The target is a DUF982 domain-containing protein from Ensifer, possibly just one domain of it.

Target sequence: MAEDRWEREERYGRDLEKAKQPAPWNESVVISLPNADHEVLVGSASEAVAVLRNTWSGSRSGPAYQAALTTCLEAMNGHLPGYMARLAFEEAAREAGVLR

Starting binder, a 72-residue minibinder: SREERERRRRRLKERFREAMEDLQKMLERLRREMSGAGDEAKRRALMRRMRALRIGFALFLEDFREAMRELQ

Structure prediction before any mutation:
């Protein structure tokens, strides 16, 4: 019992990031994080996952955040068109009030 | 212009058709992989994939509907 569900889900996500492609988007999503001095351009699913996990200022327990994380990881895996993951990330950014 | 609006409509409908075809192919492939999956970890991965497809399609459909309304 050394690992719980939360730890398994985090490890699974990190393994996908290591093994998979950036899944770039034709149009970047522009966000403005409270801790940043400038806008951040997010041009791929992999960049979105990095933002969601490392610098995200919004709720990490809400459905929009979870949807963005899930879809971006699967887009990197080649299991979802990148533009659909982009839409999910936009919605998470809108919900968090950081979408520009 | 009227011609540009019509061109945008045709492109939008084509994008929708293409997305629907992609979704159908992805769902069929996923169904096949699920029927052959005996490993618990693989089953969990396939269920995550199914959820991502449902989410992505729902968002795409809503985006398509809004875009069509704007071109009326």
């Amino acid at each position: 019992m050394a690992e719980d569900r939360w730890e398994r889900e985090e490890r699974y996500g990190r393994d996908l990031e290591k093994a998979k492609q950036p899944a770039p988007w034709n149009e970047s999503v522009v966000i403005s994080l409270p801790n940043a001095d400038h806008e951040v351009l997010v041009g791929s699913a992999s960049e979105a996952v990095a933002v969601l996990r490392n610098t995200w200022s919004g709720s990490r327990s809400g459905p929009a955040y979870q949807a963005a994380l899930t879809t971006c990881l699967e887009a990197m895996n080649g299991h979802l068109p990148g533009y659909m993951a982009r839409l999910a990330f936009e919605e998470a950014a809108r919900e968090a009030g950081v979408l520009r | 212009s009227r011609e540009e609006r019509e061109r945008r409509r045709r492109r939008l409908k084509e994008r929708f058709r293409e997305a629907m075809e992609d979704l159908q192919k992805m769902l069929e492939r996923l169904r096949r992989e699920m029927s052959g999956a005996g490993d618990e970890a693989k089953r969990r991965a396939l269920m995550r994939r199914m959820r991502a497809l449902r989410i992505g399609f729902a968002l795409f459909l809503e985006d398509f509907r809004e875009a069509m309304r704007e071109l009326q």

The target's site combines helical residues A67, T71, E74, Y83, M84, L87 and A88 with a loop carrying H79, L80 and P81. All structures and binding outcomes here are computed, not measured. Each mutant is a variant of the binder, made from the best design so far, called the template.

Problem: A52, on the binder's second helix, rests against target T71 and E74. Does A to M at position 52 make binding tighter or looser?

Solution: Far looser, by prediction, with no reliable placement. Methionine is probably too long for the space against the target helix.

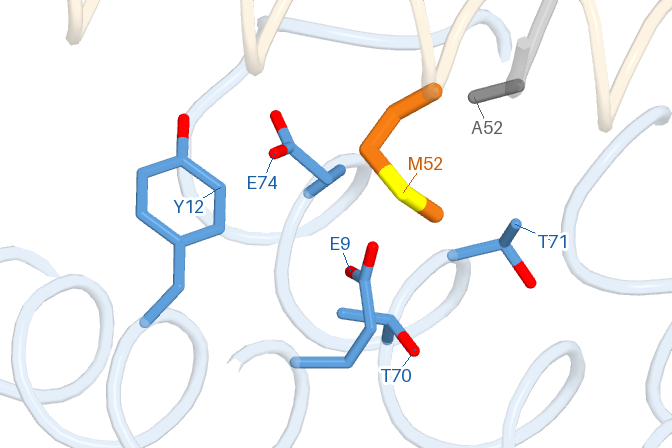
A to M at position 52 (old side chain gray, new orange), with target T70, T71 and E74 in blue. These views use one predicted model apiece and draw its polar contacts as dashes; the description keeps to bonds found in a majority of the models.

Problem: R51 grazes target T70, I55 contacts target A67 and T71, and D63 meets target L87. Does the binder attach better after R to I at position 51, I to F at 55 and D to N at 63?

Solution: No, predicted attachment is much poorer, and the pose is uncertain. Phenylalanine may crowd the target helix, though no mutation is isolated.

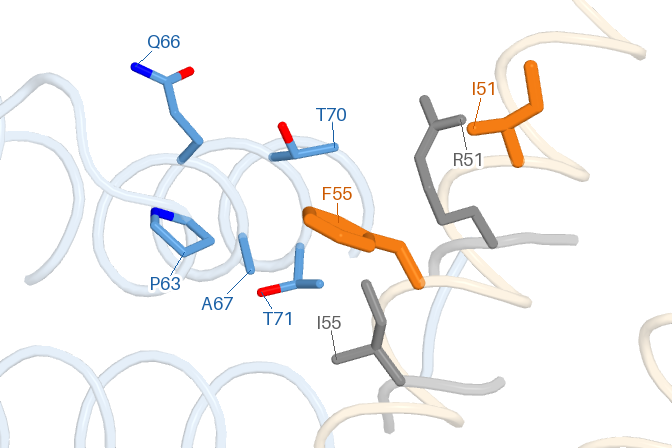
I to F at 55 and R to I at 51, with target A67, T70 and T71.

Problem: A19 brushes target Y83, A45 lacks a steady partner, and D63 meets target L87. What do A to K at position 19, A to I at 45 and D to F at 63 do to binding?

Solution: They severely impair predicted binding. Without a dependable pose, contacts cannot explain why.

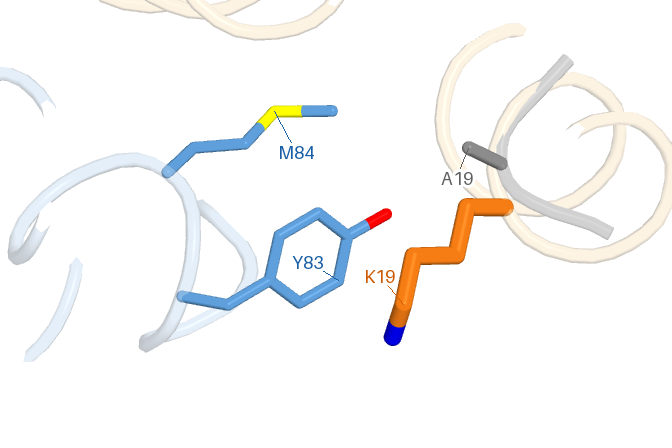
A to K at 19, overlaid on the template's pose, with target Y83 and M84.

Problem: R48 skims target T70 and E74, R49 contacts target H79, and F60 lies against target Y83 and M84. With R to I at position 48, R to L at 49 and F to L at 60, is binding tighter or looser?

Solution: Much looser in the model, which finds no settled arrangement. Losing two positive charges near target E74, or the aromatic ring, could be responsible.

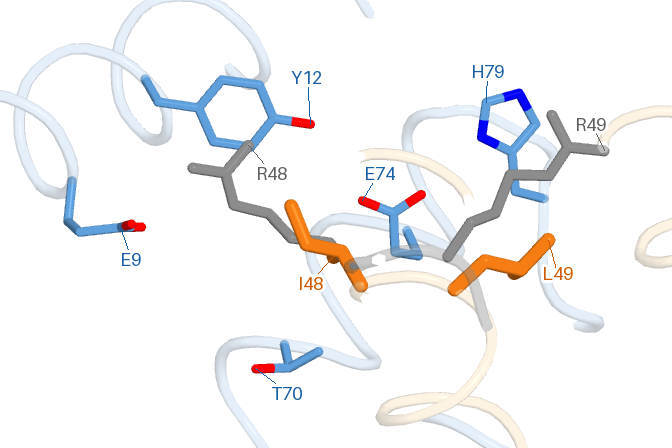
R to I at 48 and R to L at 49, on the template's pose, with target T70, E74 and H79.

Problem: R49 contacts target H79, G56 grazes target T71, L80 and M84, and F60 meets target Y83 and M84. Is attachment better after R to A at position 49, G to A at 56 and F to L at 60?

Solution: No, it is expected to be far weaker, and no convincing complex forms. Two side chains shrink, possibly losing packing, while the added methyl may crowd a close approach.

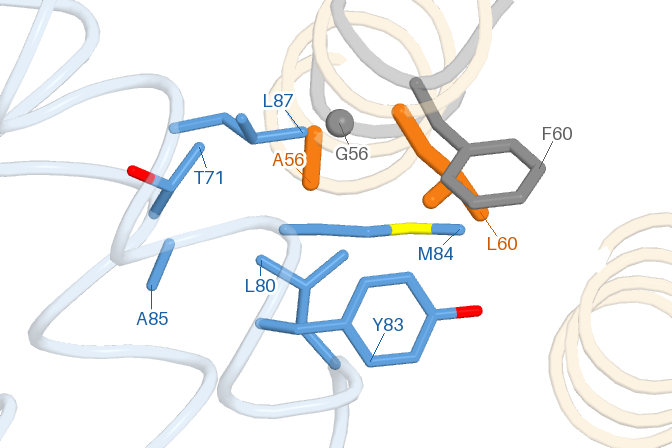
F to L at 60 and G to A at 56, on the template's pose, with target T71, Y83 and M84.

Problem: L53 brushes target H79 and L80, L59 contacts target L87 and A88, and F60 meets target Y83 and M84. How do L to F at position 53, L to I at 59 and F to L at 60 affect binding?

Solution: They impair modelled binding. The binder shifts: F53 meets target L80, I59 keeps leucine's partners, and L23 gains target M84. However, L60 loses target Y83 and A52 loses target T71, which may outweigh the gains.

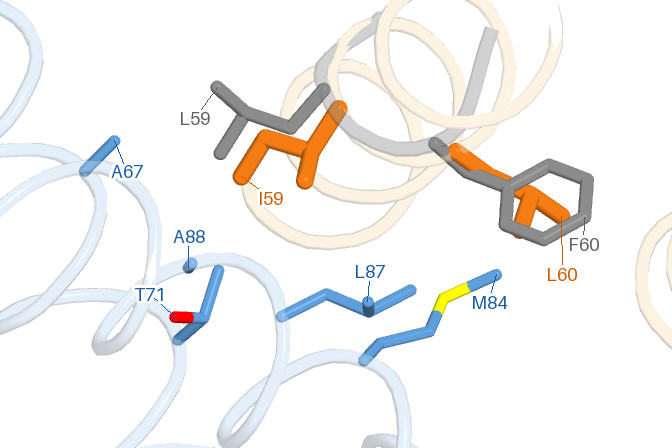
L to I at 59 and F to L at 60, with the template on the new pose, beside target M84, L87 and A88.

Problem: A45 has no lasting contact, G56 skims target T71, L80 and M84, and D63 meets target L87. Do A to L at position 45, G to K at 56 and D to E at 63 tighten or loosen binding?

Solution: They greatly loosen predicted binding, leaving the placement unclear. Lysine may not fit where glycine, which has no side chain, approaches the target.

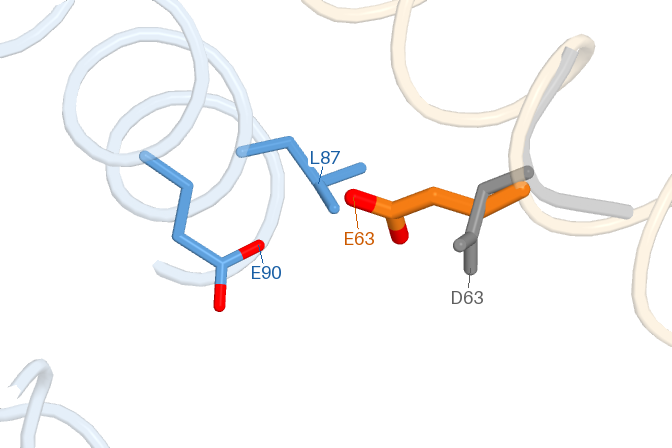
D to E at 63, on the template's pose, with target L87 and E90.

Problem: L59 sits against target L87 and A88. Does the binder attach better after L to M at position 59?

Solution: Yes, it is predicted to, and this mutant becomes the template. M59 keeps both partners and adds target E91, probably because its unbranched chain reaches farther. The pose shifts, so D22 contacts target P81 and hydrogen-bonds to target Y83, while M26 meets target H79.

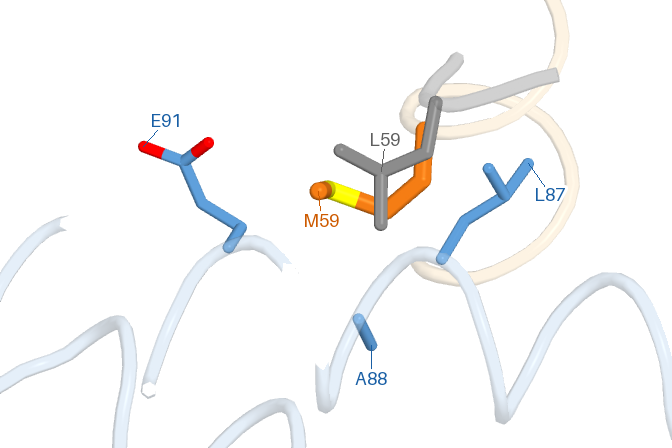
L to M at 59, with target L87, A88 and E91.

Problem: A52 now contacts target E74, I55 target A67 and T71, and F60 target Y83, M84 and L87. What do A to R at position 52, I to P at 55 and F to K at 60 do?

Solution: They sharply impair computed binding, and no trustworthy pose emerges. Proline may break the helix, arginine may be too bulky, and lysine brings charge to a hydrophobic patch.

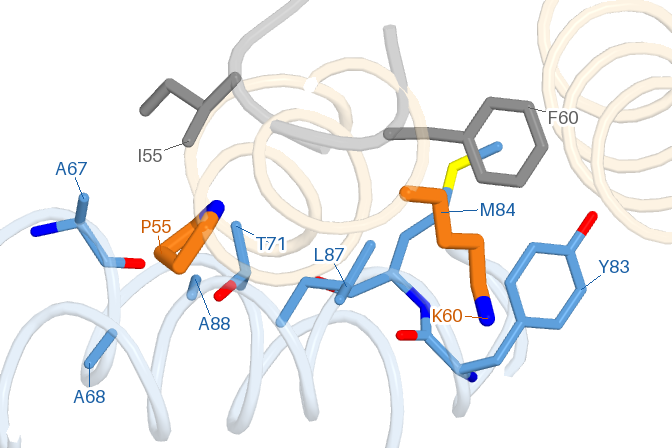
F to K at 60 and I to P at 55, on the template's pose, with target A67, T71, M84 and L87.

Problem: A52 rests on target E74. Is binding tighter or looser with A to N at position 52?

Solution: Far looser, the model predicts. N52 contacts target T70 and E74 and hydrogen-bonds to the latter, but the binder moves. As with methionine, extra bulk probably disturbs a close fit, which a hydrogen bond need not repay.

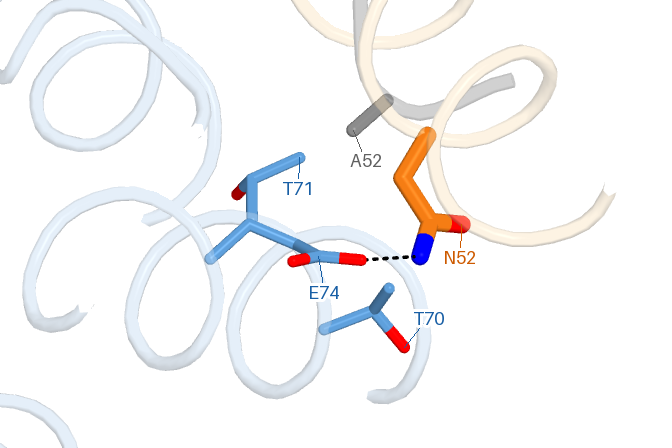
A to N at 52, with target T70, T71 and E74.

Problem: L53 leans on target L80. Is attachment better after L to I at position 53?

Solution: Yes, predicted attachment improves, making this the template. I53 only brushes target H79 and L80, but M26 and F57 gain target M84, and R49 hydrogen-bonds to target H79. A19, M26 and F60 lose target Y83, H79 and M84, respectively. The benefit seems indirect, arising from rearranged packing.

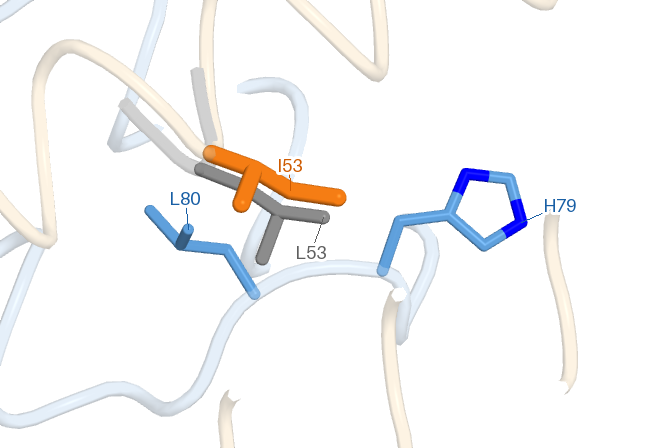
L to I at 53, with target H79 and L80.

Problem: D22 contacts target P81 and hydrogen-bonds to target Y83, A52 meets target E74, and F57 meets target M84. How do D to F at position 22, A to K at 52 and F to Y at 57 affect binding?

Solution: They badly impair expected binding, leaving no credible pose. Enlarging position 52 is again suspect, as is removing aspartate's hydrogen bond.

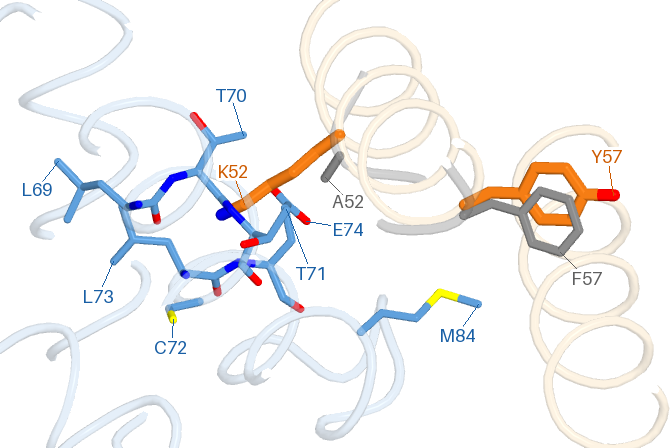
A to K at 52 and F to Y at 57, on the template's pose, with target E74 and M84.

Problem: On the binder's first helix, R15 lacks a steady partner, D22 engages target P81 and Y83, and M26 contacts target L80, P81 and M84. Do R to Q at position 15, D to M at 22 and M to R at 26 tighten or loosen binding?

Solution: They tighten predicted binding, and all three enter the template. In a shifted pose, Q15 meets target Y83 with a backbone hydrogen bond, M22 covers target H79, L80 and P81, and R26 contacts target H79 and forms a salt bridge with target E74. E18 also hydrogen-bonds to target Y83, I53 gains target E74, A52 trades target E74 for T70, and R49 releases target H79. Charge pairing and loop packing plausibly help, but no single mutation can be credited.

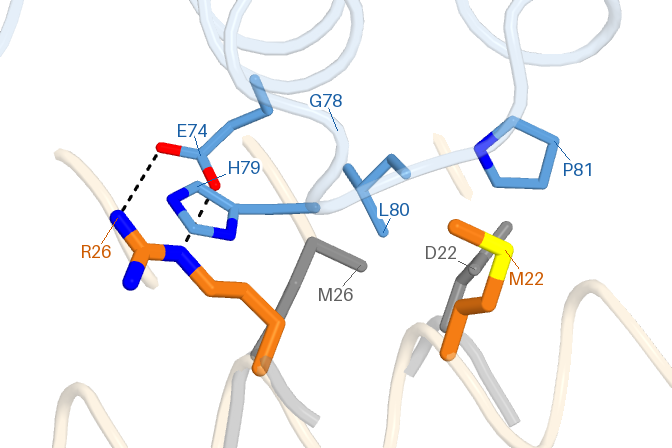
M to R at 26 and D to M at 22, with the previous template on the new pose, beside target E74, H79, L80 and P81.

Problem: M22 covers target H79, L80 and P81, M47 has no stable contact, and M59 meets target A64, A88 and E91. Is attachment better after M to S at position 22, M to E at 47 and M to V at 59?

Solution: No, modelled attachment is far worse. S22 loses target H79, E47 stays unengaged, and V59 exchanges target A64 and A88 for L87. The shorter chains probably fill the interface poorly.

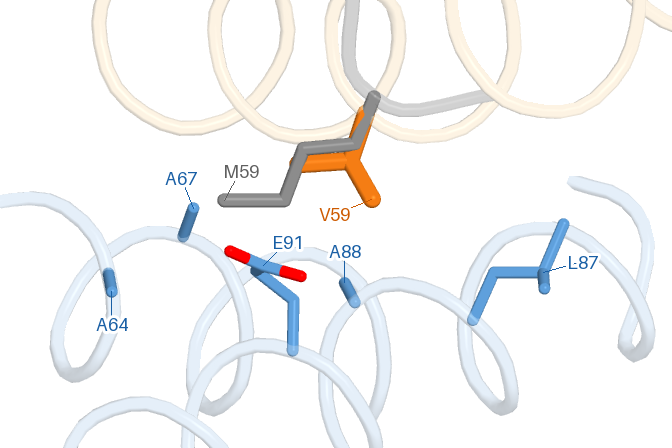
M to V at 59, with target A64, L87, A88 and E91.

Problem: A19 grazes target P81, Y83 and M84, A45 now contacts target Y12, and F57 meets target M84. What do A to L at position 19, A to R at 45 and F to W at 57 do?

Solution: They strongly impair predicted binding, and placement becomes unreliable. All three add bulk at the interface, suggesting crowding.

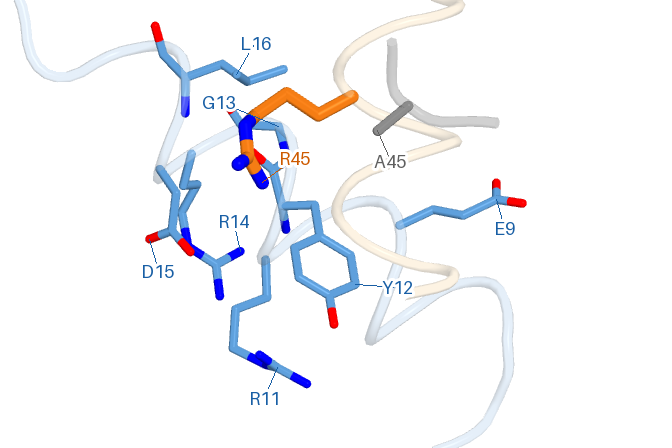
A to R at 45, on the template's pose, with target E9, Y12 and L16.

Problem: I53 contacts target E74 and L80, I55 target A67, and F57 target M84. Is binding tighter or looser with I to V at position 53, I to V at 55 and F to N at 57?

Solution: Much looser by prediction, without a well-defined complex. Together these mutations probably remove too much hydrophobic surface.

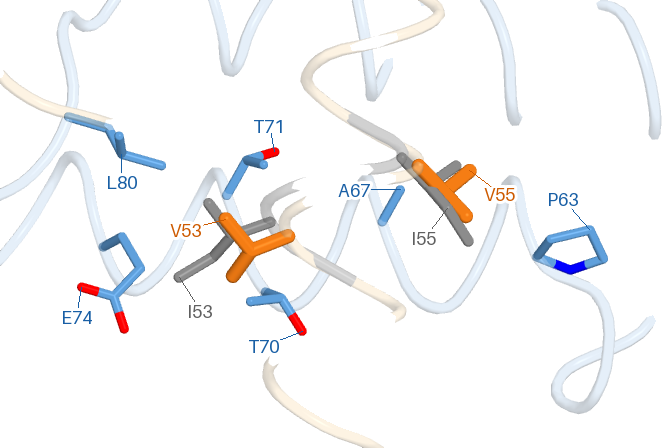
I to V at 53 and 55, with target A67, E74 and L80.

The best design carries Q15, M22, R26, I53 and M59, and is predicted to bind far better than the start.

Final sequence: SREERERRRRRLKEQFREAMEMLQKRLERLRREMSGAGDEAKRRALMRRMRAIRIGFAMFLEDFREAMRELQ

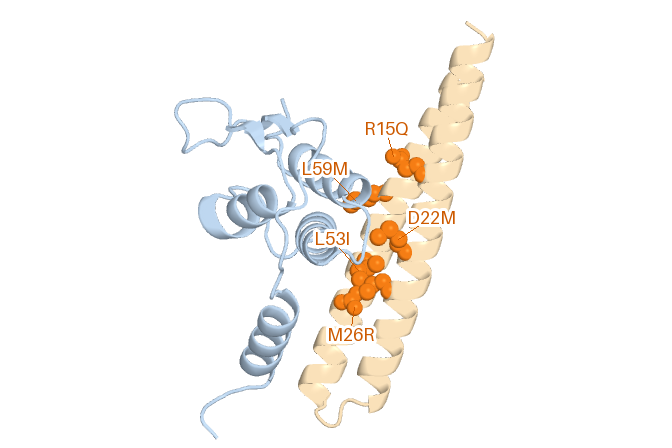
The final complex, with the target pale blue, the binder pale orange and mutated side chains as orange spheres.

The predictions favor a binder whose second helix presents a largely hydrophobic face: I53 against target E74 and L80, I55 against target A67, F57 and F60 around target M84, and a long, flexible M59 reaching target A88 and E91. On the first helix, they favor polar Q15 and E18 beside target Y83, M22 over the target loop, and positive R26 opposite target E74. Binder R48 adds a salt bridge to target E9, and D39 a hydrogen bond to target Y12.

The clearest thing to avoid is enlarging binder A52. Less certainly, because those mutations come in groups, the predictions also disfavor enlarging A19, A45 or G56, replacing I55, F57, F60 or D63, and putting a short, branched residue at position 59.